Fitting a nanobody to a deazaflavin-dependent oxidoreductase

A phenylalanine sits on a helix near the start of our target, a nitroreductase family deazaflavin-dependent oxidoreductase from Chloroflexota. The binder is a 118-residue nanobody that begins with several side chains gathered around that ring. All structures and binding outcomes here come from calculation, and none has been measured.

The target sequence: MSRIPESVQFHLETDMVIDITTTGRRTGLPRRIEIWAHYMRGKIFIASRPGKRSWHSNMISNKNFMIHFKGTLPTNLPAIARPVFDKSEREEIFGIIRQETSFEERKNMVVNEWVEMGCLVEATLK

The starting nanobody: QVQLVESGGGLVQAGGSLRLSCAASGSLFGIGYIGWYRQAPGKERELVAAIAARSGYTYYADSVKGRFTISRDNAKNTVYLQMNSLKPEDTAVYYCAAEHRTSFDLYWGQGTQVTVSS

Predicted structure:
Amino acid sequence: MSRIPESVQFHLETDMVIDITTTGRRTGLPRRIEIWAHYMRGKIFIASRPGKRSWHSNMISNKNFMIHFKGTLPTNLPAIARPVFDKSEREEIFGIIRQETSFEERKNMVVNEWVEMGCLVEATLK
Amino acid sequence: QVQLVESGGGLVQAGGSLRLSCAASGSLFGIGYIGWYRQAPGKERELVAAIAARSGYTYYADSVKGRFTISRDNAKNTVYLQMNSLKPEDTAVYYCAAEHRTSFDLYWGQGTQVTVSS
């Protein structure tokens, strides 16, 4: 039974700024970016506004990636991506994000647009 | 910009207790955690305890677990460090700090001296 390590629990907030390192779909090279994430309902979600995103394509091609928790007590952990495609599940998760986030841009999310065209991944720490 | 003012330091005998206060003023929007660091003469500043601003999750350094407790009074925007069973090794200047959750900038108080006599 896998659980989030204690050293990571300090970083887990409804709204987080993390880095992720994915494997480039075409190049196979590591690609590190900064991204917003959310800890909600005991799960880590990574989401982006409508549009195609390289990080999402990379995770579809290779579900293994690294999460980089930054700031005080920085921690780097391997993770497994589960891209979320089911419409009903996307409606639930984007709805929860808009309801609970304090990030202004996401408080103003038009949920239907994000459900149709947004990127959404659940991350599981290994 | 957040401003932090520490109080509650002083001289205490070993085995005694002190309670440090960190009053925060200004905007706490965007602060990820508030915590306590300490610095003894000739040593590097070390994180002692921290509390996550929204979740309330706490962190303690191993050297203080079971003896120190961090807590927050939201009505007063004040974070406390209750220090029990104090040892001479706890002697240091104690600093309150707040970390911005997106820039990771640290905002520091001026510090308060804690001296534990044997």
């Amino acid at each position: 039974m896998s659980r989030i390590p204690e050293s990571v629990q300090f970083h887990l907030e409804t709204d987080m700024v993390i880095d992720i390192t994915t494997t480039g779909r075409r190049t196979g090279l590591p690609r590190r970016i900064e991204i917003w994430a959310h800890y909600m309902r005991g799960k880590i979600f990574i989401a982006s506004r409508p549009g195609k995103r390289s990080w999402h394509s990379n995770m579809i091609s290779n579900k293994n990636f690294m999460i980089h928790f930054k700031g005080t007590l920085p921690t780097n952990l391997p993770a497994i991506a589960r891209p979320v495609f089911d419409k009903s599940e996307r409606e639930e998760i984007f709805g929860i994000i808009r309801q609970e986030t304090s990030f202004e841009e996401r408080k103003n999310m038009v949920v239907n647009e994000w459900v149709e065209m947004g990127c959404l991944v659940e991350a599981t720490l290994k | 910009q957040v401003q932090l003012v520490e109080s509650g330091g002083g001289l205490v005998q070993a085995g005694g207790s002190l309670r440090l206060s960190c009053a925060a003023s200004g905007s706490l929007f965007g602060i990820g955690y508030i915590g306590w660091y300490r610095q003894a003469p000739g040593k590097e500043r070390e994180l002692v305890a921290a509390i996550a601003a929204r979740s309330g999750y706490t962190y303690y350094a191993d050297s203080v677990k079971g003896r120190f407790t961090i807590s927050r009074d939201n009505a007063k925007n004040t974070v406390y460090l209750q220090m029990n069973s104090l040892k001479p090794e706890d002697t240091a200047v104690y600093y309150c700090a707040a970390e911005h959750r997106t820039s990771f900038d640290l905002y520091w108080g001026q510090g308060t001296q804690v001296t534990v006599s044997s």

Numbering runs sequentially along each chain, with no antibody scheme. The ring is the target's F10, met by the binder's Y33 in CDR1 and A50, Y57 and Y59 in CDR2. CDR3 lies against target residues V17 and K70 to T72. Each candidate is made from the best design so far, the template, and compared with it.

What does Y to V at position 59, in CDR2, do? Predicted binding is far weaker. The tyrosine lay against the target's F10 and L73, and with valine the model cannot place the binder reliably. A short, branched side chain probably cannot cover that hydrophobic pair.

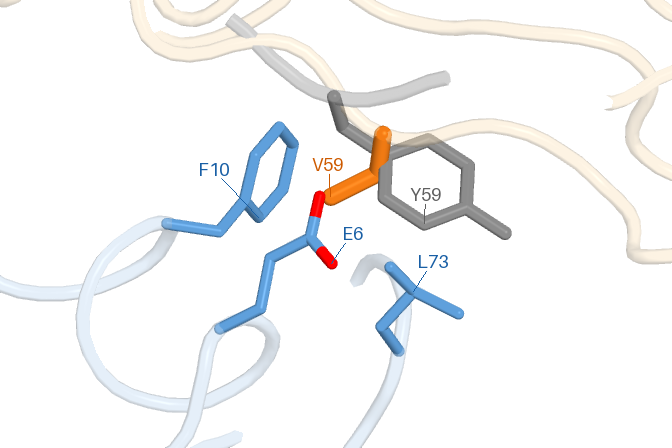
Y to V at position 59 near target E6, F10 and L73, with the old side chain in gray, the new one in orange and target residues in blue. The close-ups each come from a single predicted structure, whose polar contacts are dashed; the text follows the consensus of the predictions, so the two can differ.

How about T to Y at position 102, in CDR3? The prediction is essentially unchanged. Tyrosine keeps threonine's contact with the target's V17 and reaches target F103, while the binder's Y59 loses touch with F10. Gain and loss may cancel, and the template stays.

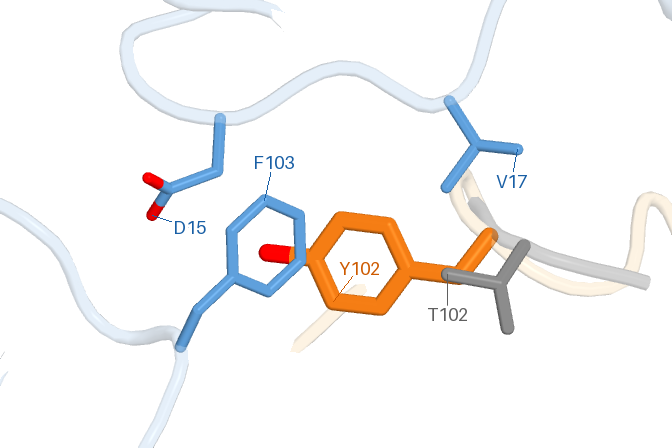
T to Y at position 102, with target D15, V17 and F103.

What happens in CDR2 with Y to F at position 57 and Y to W at position 59? The calculation strongly favors the pair, which becomes the template. Position 57 sheds its hydroxyl and still rests on the target's Q9 and F10. Tryptophan keeps target F10 and L73 and adds E6. Its broader ring may cover the helix better, though neither edit is tested alone.

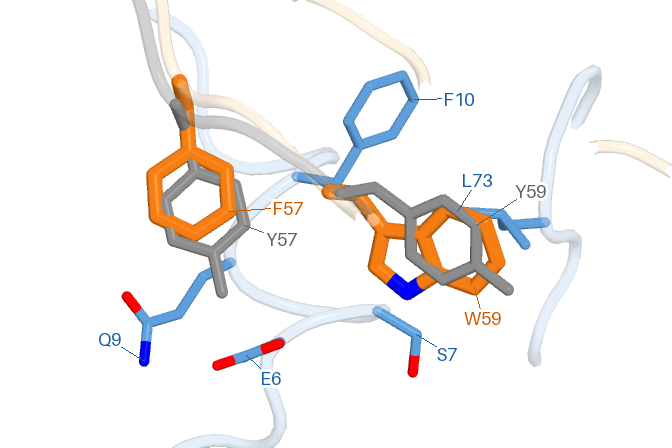
Y to W at position 59 and Y to F at position 57, with target E6, S7, Q9, F10 and L73.

Next, what of A to Q at position 52 and S to T at position 55 in CDR2, plus F to Y at position 104 in CDR3? The predicted effect is strongly negative, with no dependable placement. In the template, A52 grazes the target's F10 and E13, S55 hydrogen-bonds to E13, and F104 lies on target V17, K70 and G71. Every edit adds bulk, so crowding is plausible, but the cause cannot be singled out.

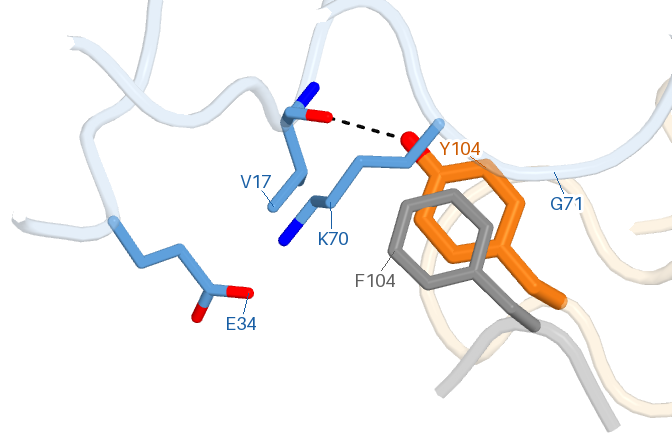
F to Y at position 104, with target V17, E34, K70 and G71.

And F to H at position 104, by itself? This is heavily disfavored by the calculation, and the binder's position again becomes uncertain. Histidine is smaller and more polar than phenylalanine, and in this template it may be a poor match for the target's V17, G71 and the hydrocarbon stem of K70.

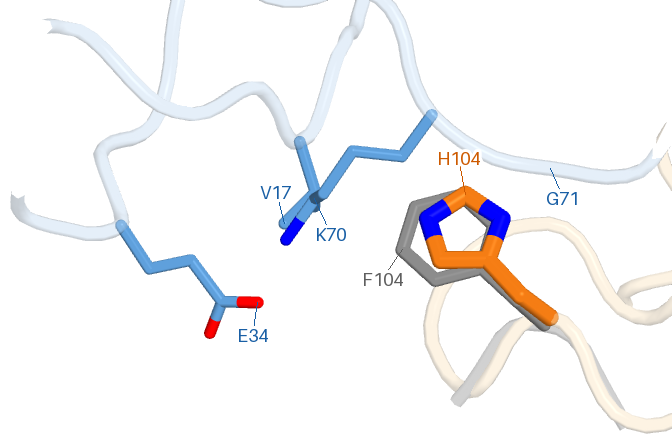
F to H at position 104, with target V17, E34, K70 and G71.

What follows from E to F at position 99, in CDR3? Predicted binding is much stronger, and this is the new template. Glutamate sat against the target's G71 and T72, hydrogen-bonding to T72. Phenylalanine gives that up and leans on target D15. Elsewhere, the binder's Y33 gains target T14, and A52 and F57 gain E13, while L47 leaves L73 and R54 loses hydrogen bonds to target E100 and S102. Removing a negative charge may let the binder settle closer to the acidic E13 and D15.

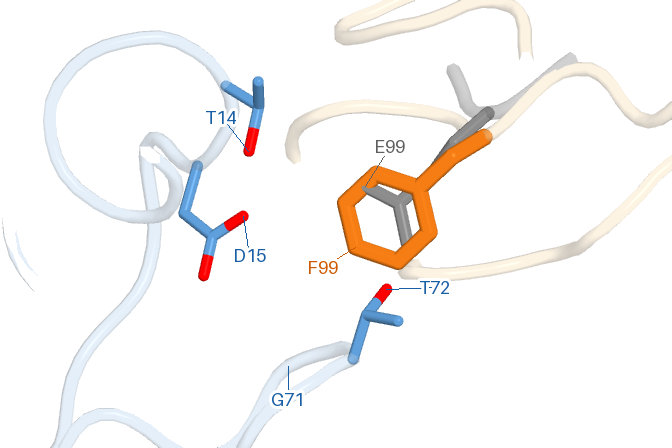
E to F at position 99, with the old binder laid onto the new pose and target T14, D15, G71 and T72 drawn.

How does G to R at position 30, in CDR1, fare? The predicted effect is negative. Glycine only brushed the target's E105, and arginine finds no lasting partner despite that nearby acid. The binder's T102 also loses target W36. Perhaps the loop relies on glycine's flexibility.

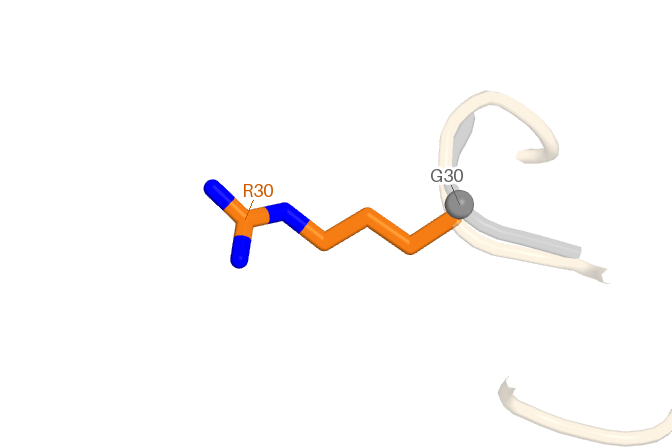
G to R at position 30, with the old binder laid onto the new pose and no target residue close enough to draw.

What does F to H at position 104 do on the present template? This time predicted binding holds about level, and the edit is not kept. With F99 in place, the binder's F104 also touches the target's D15. Histidine hydrogen-bonds to that aspartate and keeps target V17 and K70, losing G71. A polar partner seems to compensate for the more polar ring, so an edit's value can depend on the rest of the design.

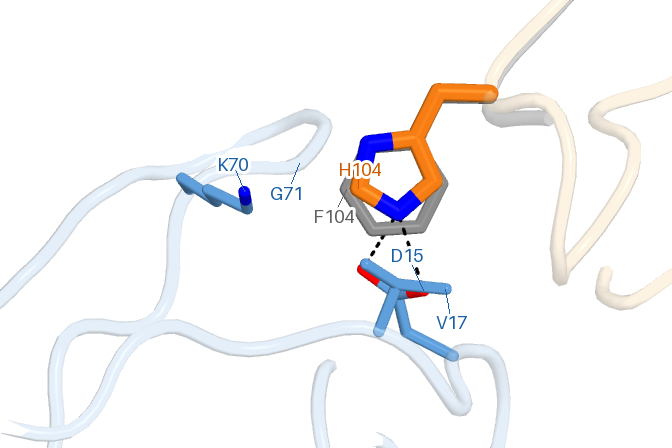
F to H at position 104, with target D15, V17, K70 and G71.

What about A to V at position 50 with F to I at position 57, both in CDR2? The calculation strongly disfavors them and finds no trustworthy arrangement. Both original residues touch the target's F10, and F57 also spans Q9 and E13. Valine may crowd F10, or isoleucine may fit the helix less well than a flat ring.

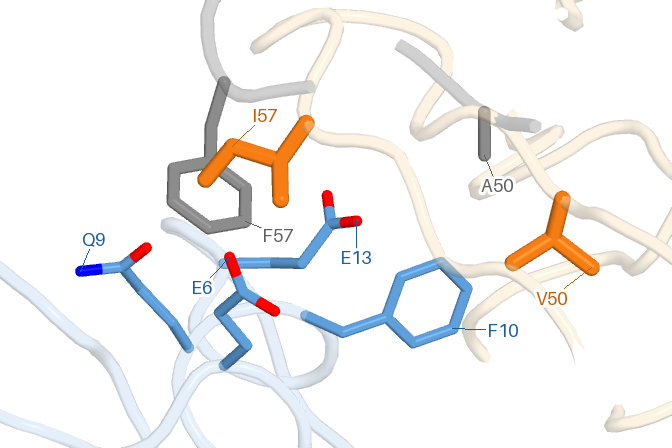
F to I at position 57 and A to V at position 50, with target E6, Q9, F10 and E13.

Where do G to S at position 30, F to L at position 57 and F to Y at position 99 lead? To weaker predicted binding. Serine gains a hydrogen bond to the target's E105, tyrosine adds one to D15, and leucine keeps the ring's partners on the helix. The only listed loss is the binder's A52 against target E13, which hardly explains the result. Extra hydrogen bonds need not pay, since polar groups must give up water to form them.

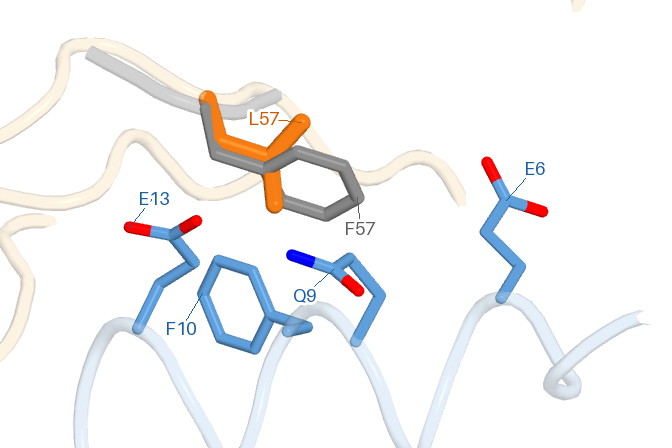
F to L at position 57, with target E6, Q9, F10 and E13.

How do F to I at position 57 and T to S at position 102 work together? Predicted binding is far weaker, and the model cannot settle on a complex. The binder's T102 had nestled against target M16, V17 and W36, where serine would offer one methyl group less. Both candidates with I57 fare badly, which casts suspicion on it without isolating it.

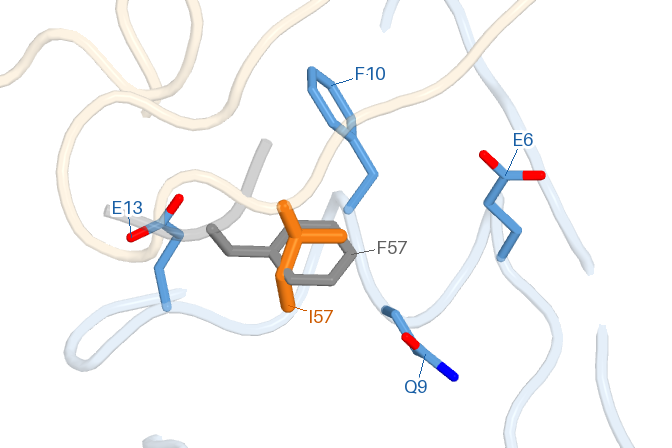
F to I at position 57, with target E6, Q9, F10 and E13.

What comes of R to I at position 54 in CDR2, with F to S at position 99 and R to W at position 101 in CDR3? The predicted effect is large and negative, and the binder shifts. Position 54 stays peripheral, while serine loses the target's D15. The binder's R101 had paired backbones with target M16, hydrogen-bonded to the backbone of E100 and formed a salt bridge with E105. Tryptophan trades all this for contact with target D15 and F103. New contacts at target S7, T72 and L73 apparently cannot make up the difference.

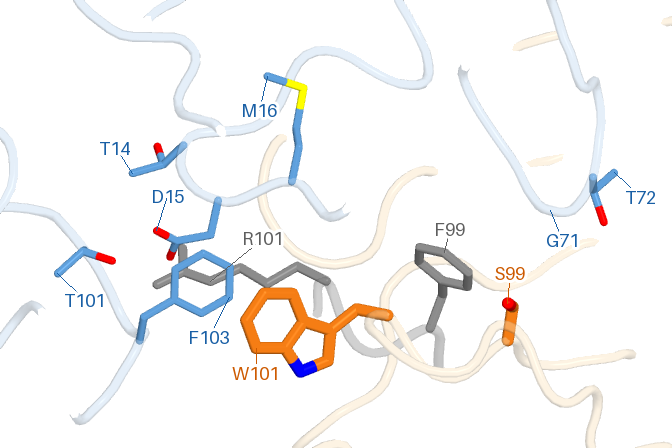
R to W at position 101 and F to S at position 99, with target T14, D15, M16, G71, T72, T101 and F103.

What about W to Y at position 59 and T to I at position 102? The calculation has no real preference, so the template stands. Tyrosine meets the target's E6, F10 and L73 just as tryptophan did. Isoleucine leaves target M16, V17 and W36 for F103, while the binder's Y33 picks up M16. Either large aromatic seems workable at 59 here.

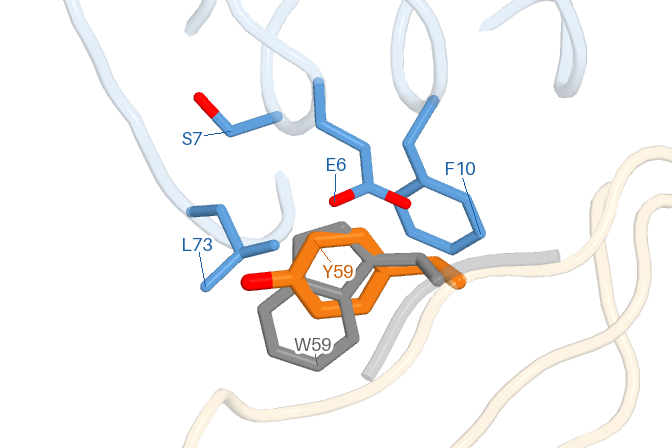
W to Y at position 59, with target E6, S7, F10 and L73.

What results from F to I at position 29 in CDR1, F to Y at position 57 and F to H at position 104? The predicted effect is positive, and all three enter the template. Isoleucine retreats from the target's S102 and E105, just skimming S102. Tyrosine keeps target Q9, F10 and E13, and histidine again hydrogen-bonds to D15. Histidine alone was neutral, so the gain presumably involves the other edits or the combination. The contacts do not say which.

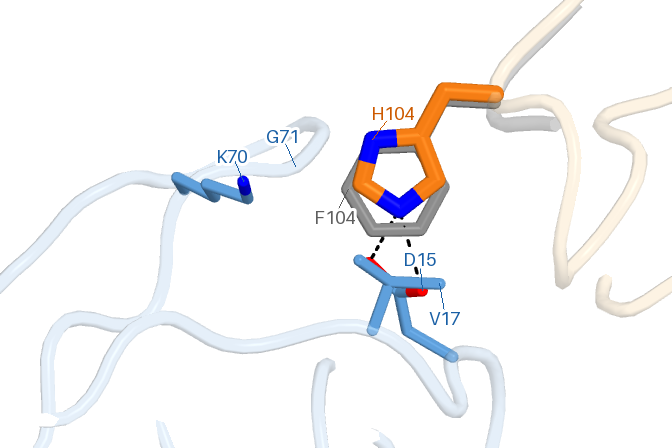
F to H at position 104, with target D15, V17, K70 and G71.

How do R to Q at position 54, Y to R at position 57 and R to K at position 101 compare? They are disfavored by the calculation. R57 gains a hydrogen bond to the target's Q9 and a salt bridge with E13. However, Q54 loses a salt bridge to target E100, and K101 keeps M16 and E105 but drops the bond to the E100 backbone. The binder's framework K65 also loses its salt bridge with target E6. These losses may outweigh the gains.

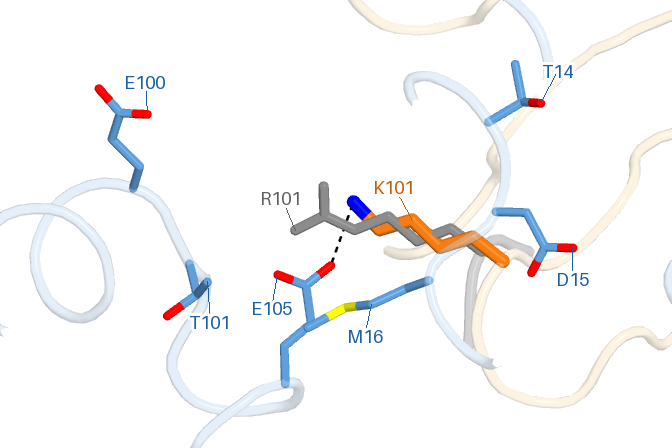
R to K at position 101, with target T14, D15, M16, E100, T101 and E105.

What of A to F at position 50, Y to K at position 57 and R to V at position 101? Predicted binding falls sharply, leaving no reliable picture of the complex. Phenylalanine may overfill the space beside the target's F10, lysine removes a ring from the helix, and valine cannot form arginine's salt bridge with target E105. Any of these could be responsible.

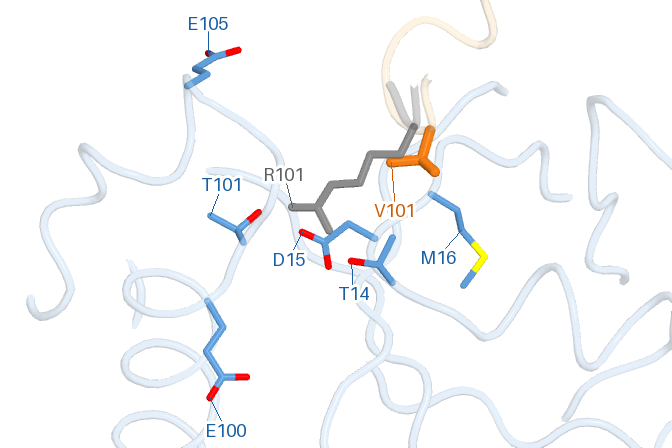
R to V at position 101, with target T14, D15, M16, E100, T101 and E105.

And Y to F at position 57, W to Y at position 59 and H to Y at position 104? Predicted binding is weaker. F57 keeps the same helix contacts, and Y59 adds the target's E6 and S7. Y104 hydrogen-bonds to the backbone of target V17 and touches G71, but lets go of D15. That loss may matter, although the edits cannot be separated.

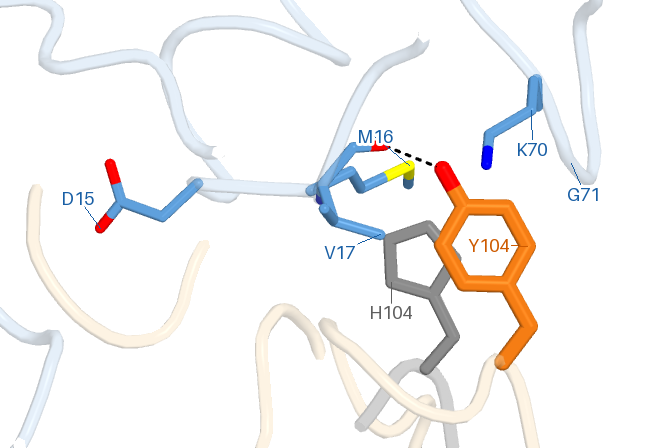
H to Y at position 104, with target D15, M16, V17, K70 and G71.

The best design is therefore the template carrying F to I at position 29, Y to W at position 59, E to F at position 99 and F to H at position 104, with position 57 back at tyrosine. Its predicted binding is far stronger than the starting nanobody's, and its interface is modelled with confidence.

The final sequence: QVQLVESGGGLVQAGGSLRLSCAASGSLIGIGYIGWYRQAPGKERELVAAIAARSGYTWYADSVKGRFTISRDNAKNTVYLQMNSLKPEDTAVYYCAAFHRTSHDLYWGQGTQVTVSS

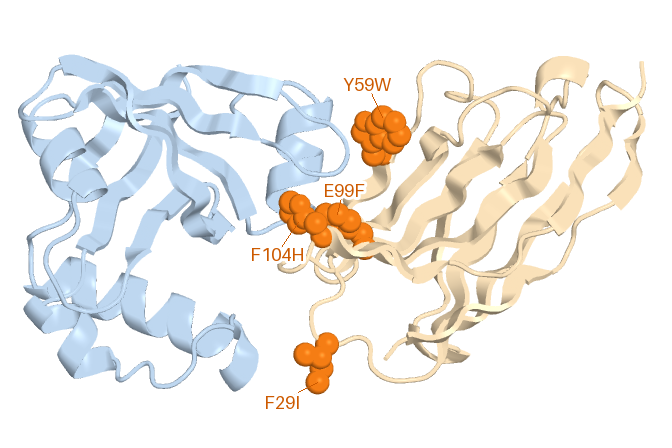
The whole final complex, with the target in pale blue, the binder in pale orange and the side chains that differ from the start as orange spheres.

So what does this target want? The predictions favor aromatic cover around its F10: Y33, phenylalanine or tyrosine at binder position 57, and tryptophan or tyrosine at 59, reaching target L73. The binder's A50, A52 and S55 stay small beside the helix, with S55 hydrogen-bonding to target E13. At the target's D15, the predictions favor phenylalanine over glutamate at binder position 99, after which 104 accepts phenylalanine or histidine. The binder's R101 ties target M16 to E100 and E105, while R54 and K65 pair with target E100 and E6. Position 102 is more forgiving.

The calculation argues against valine at binder position 59, arginine at 30, and histidine at 104 while 99 is still glutamate. Candidates that remove the ring at 57, enlarge 50 or replace R101 are all disfavored too, although those edits always come with others.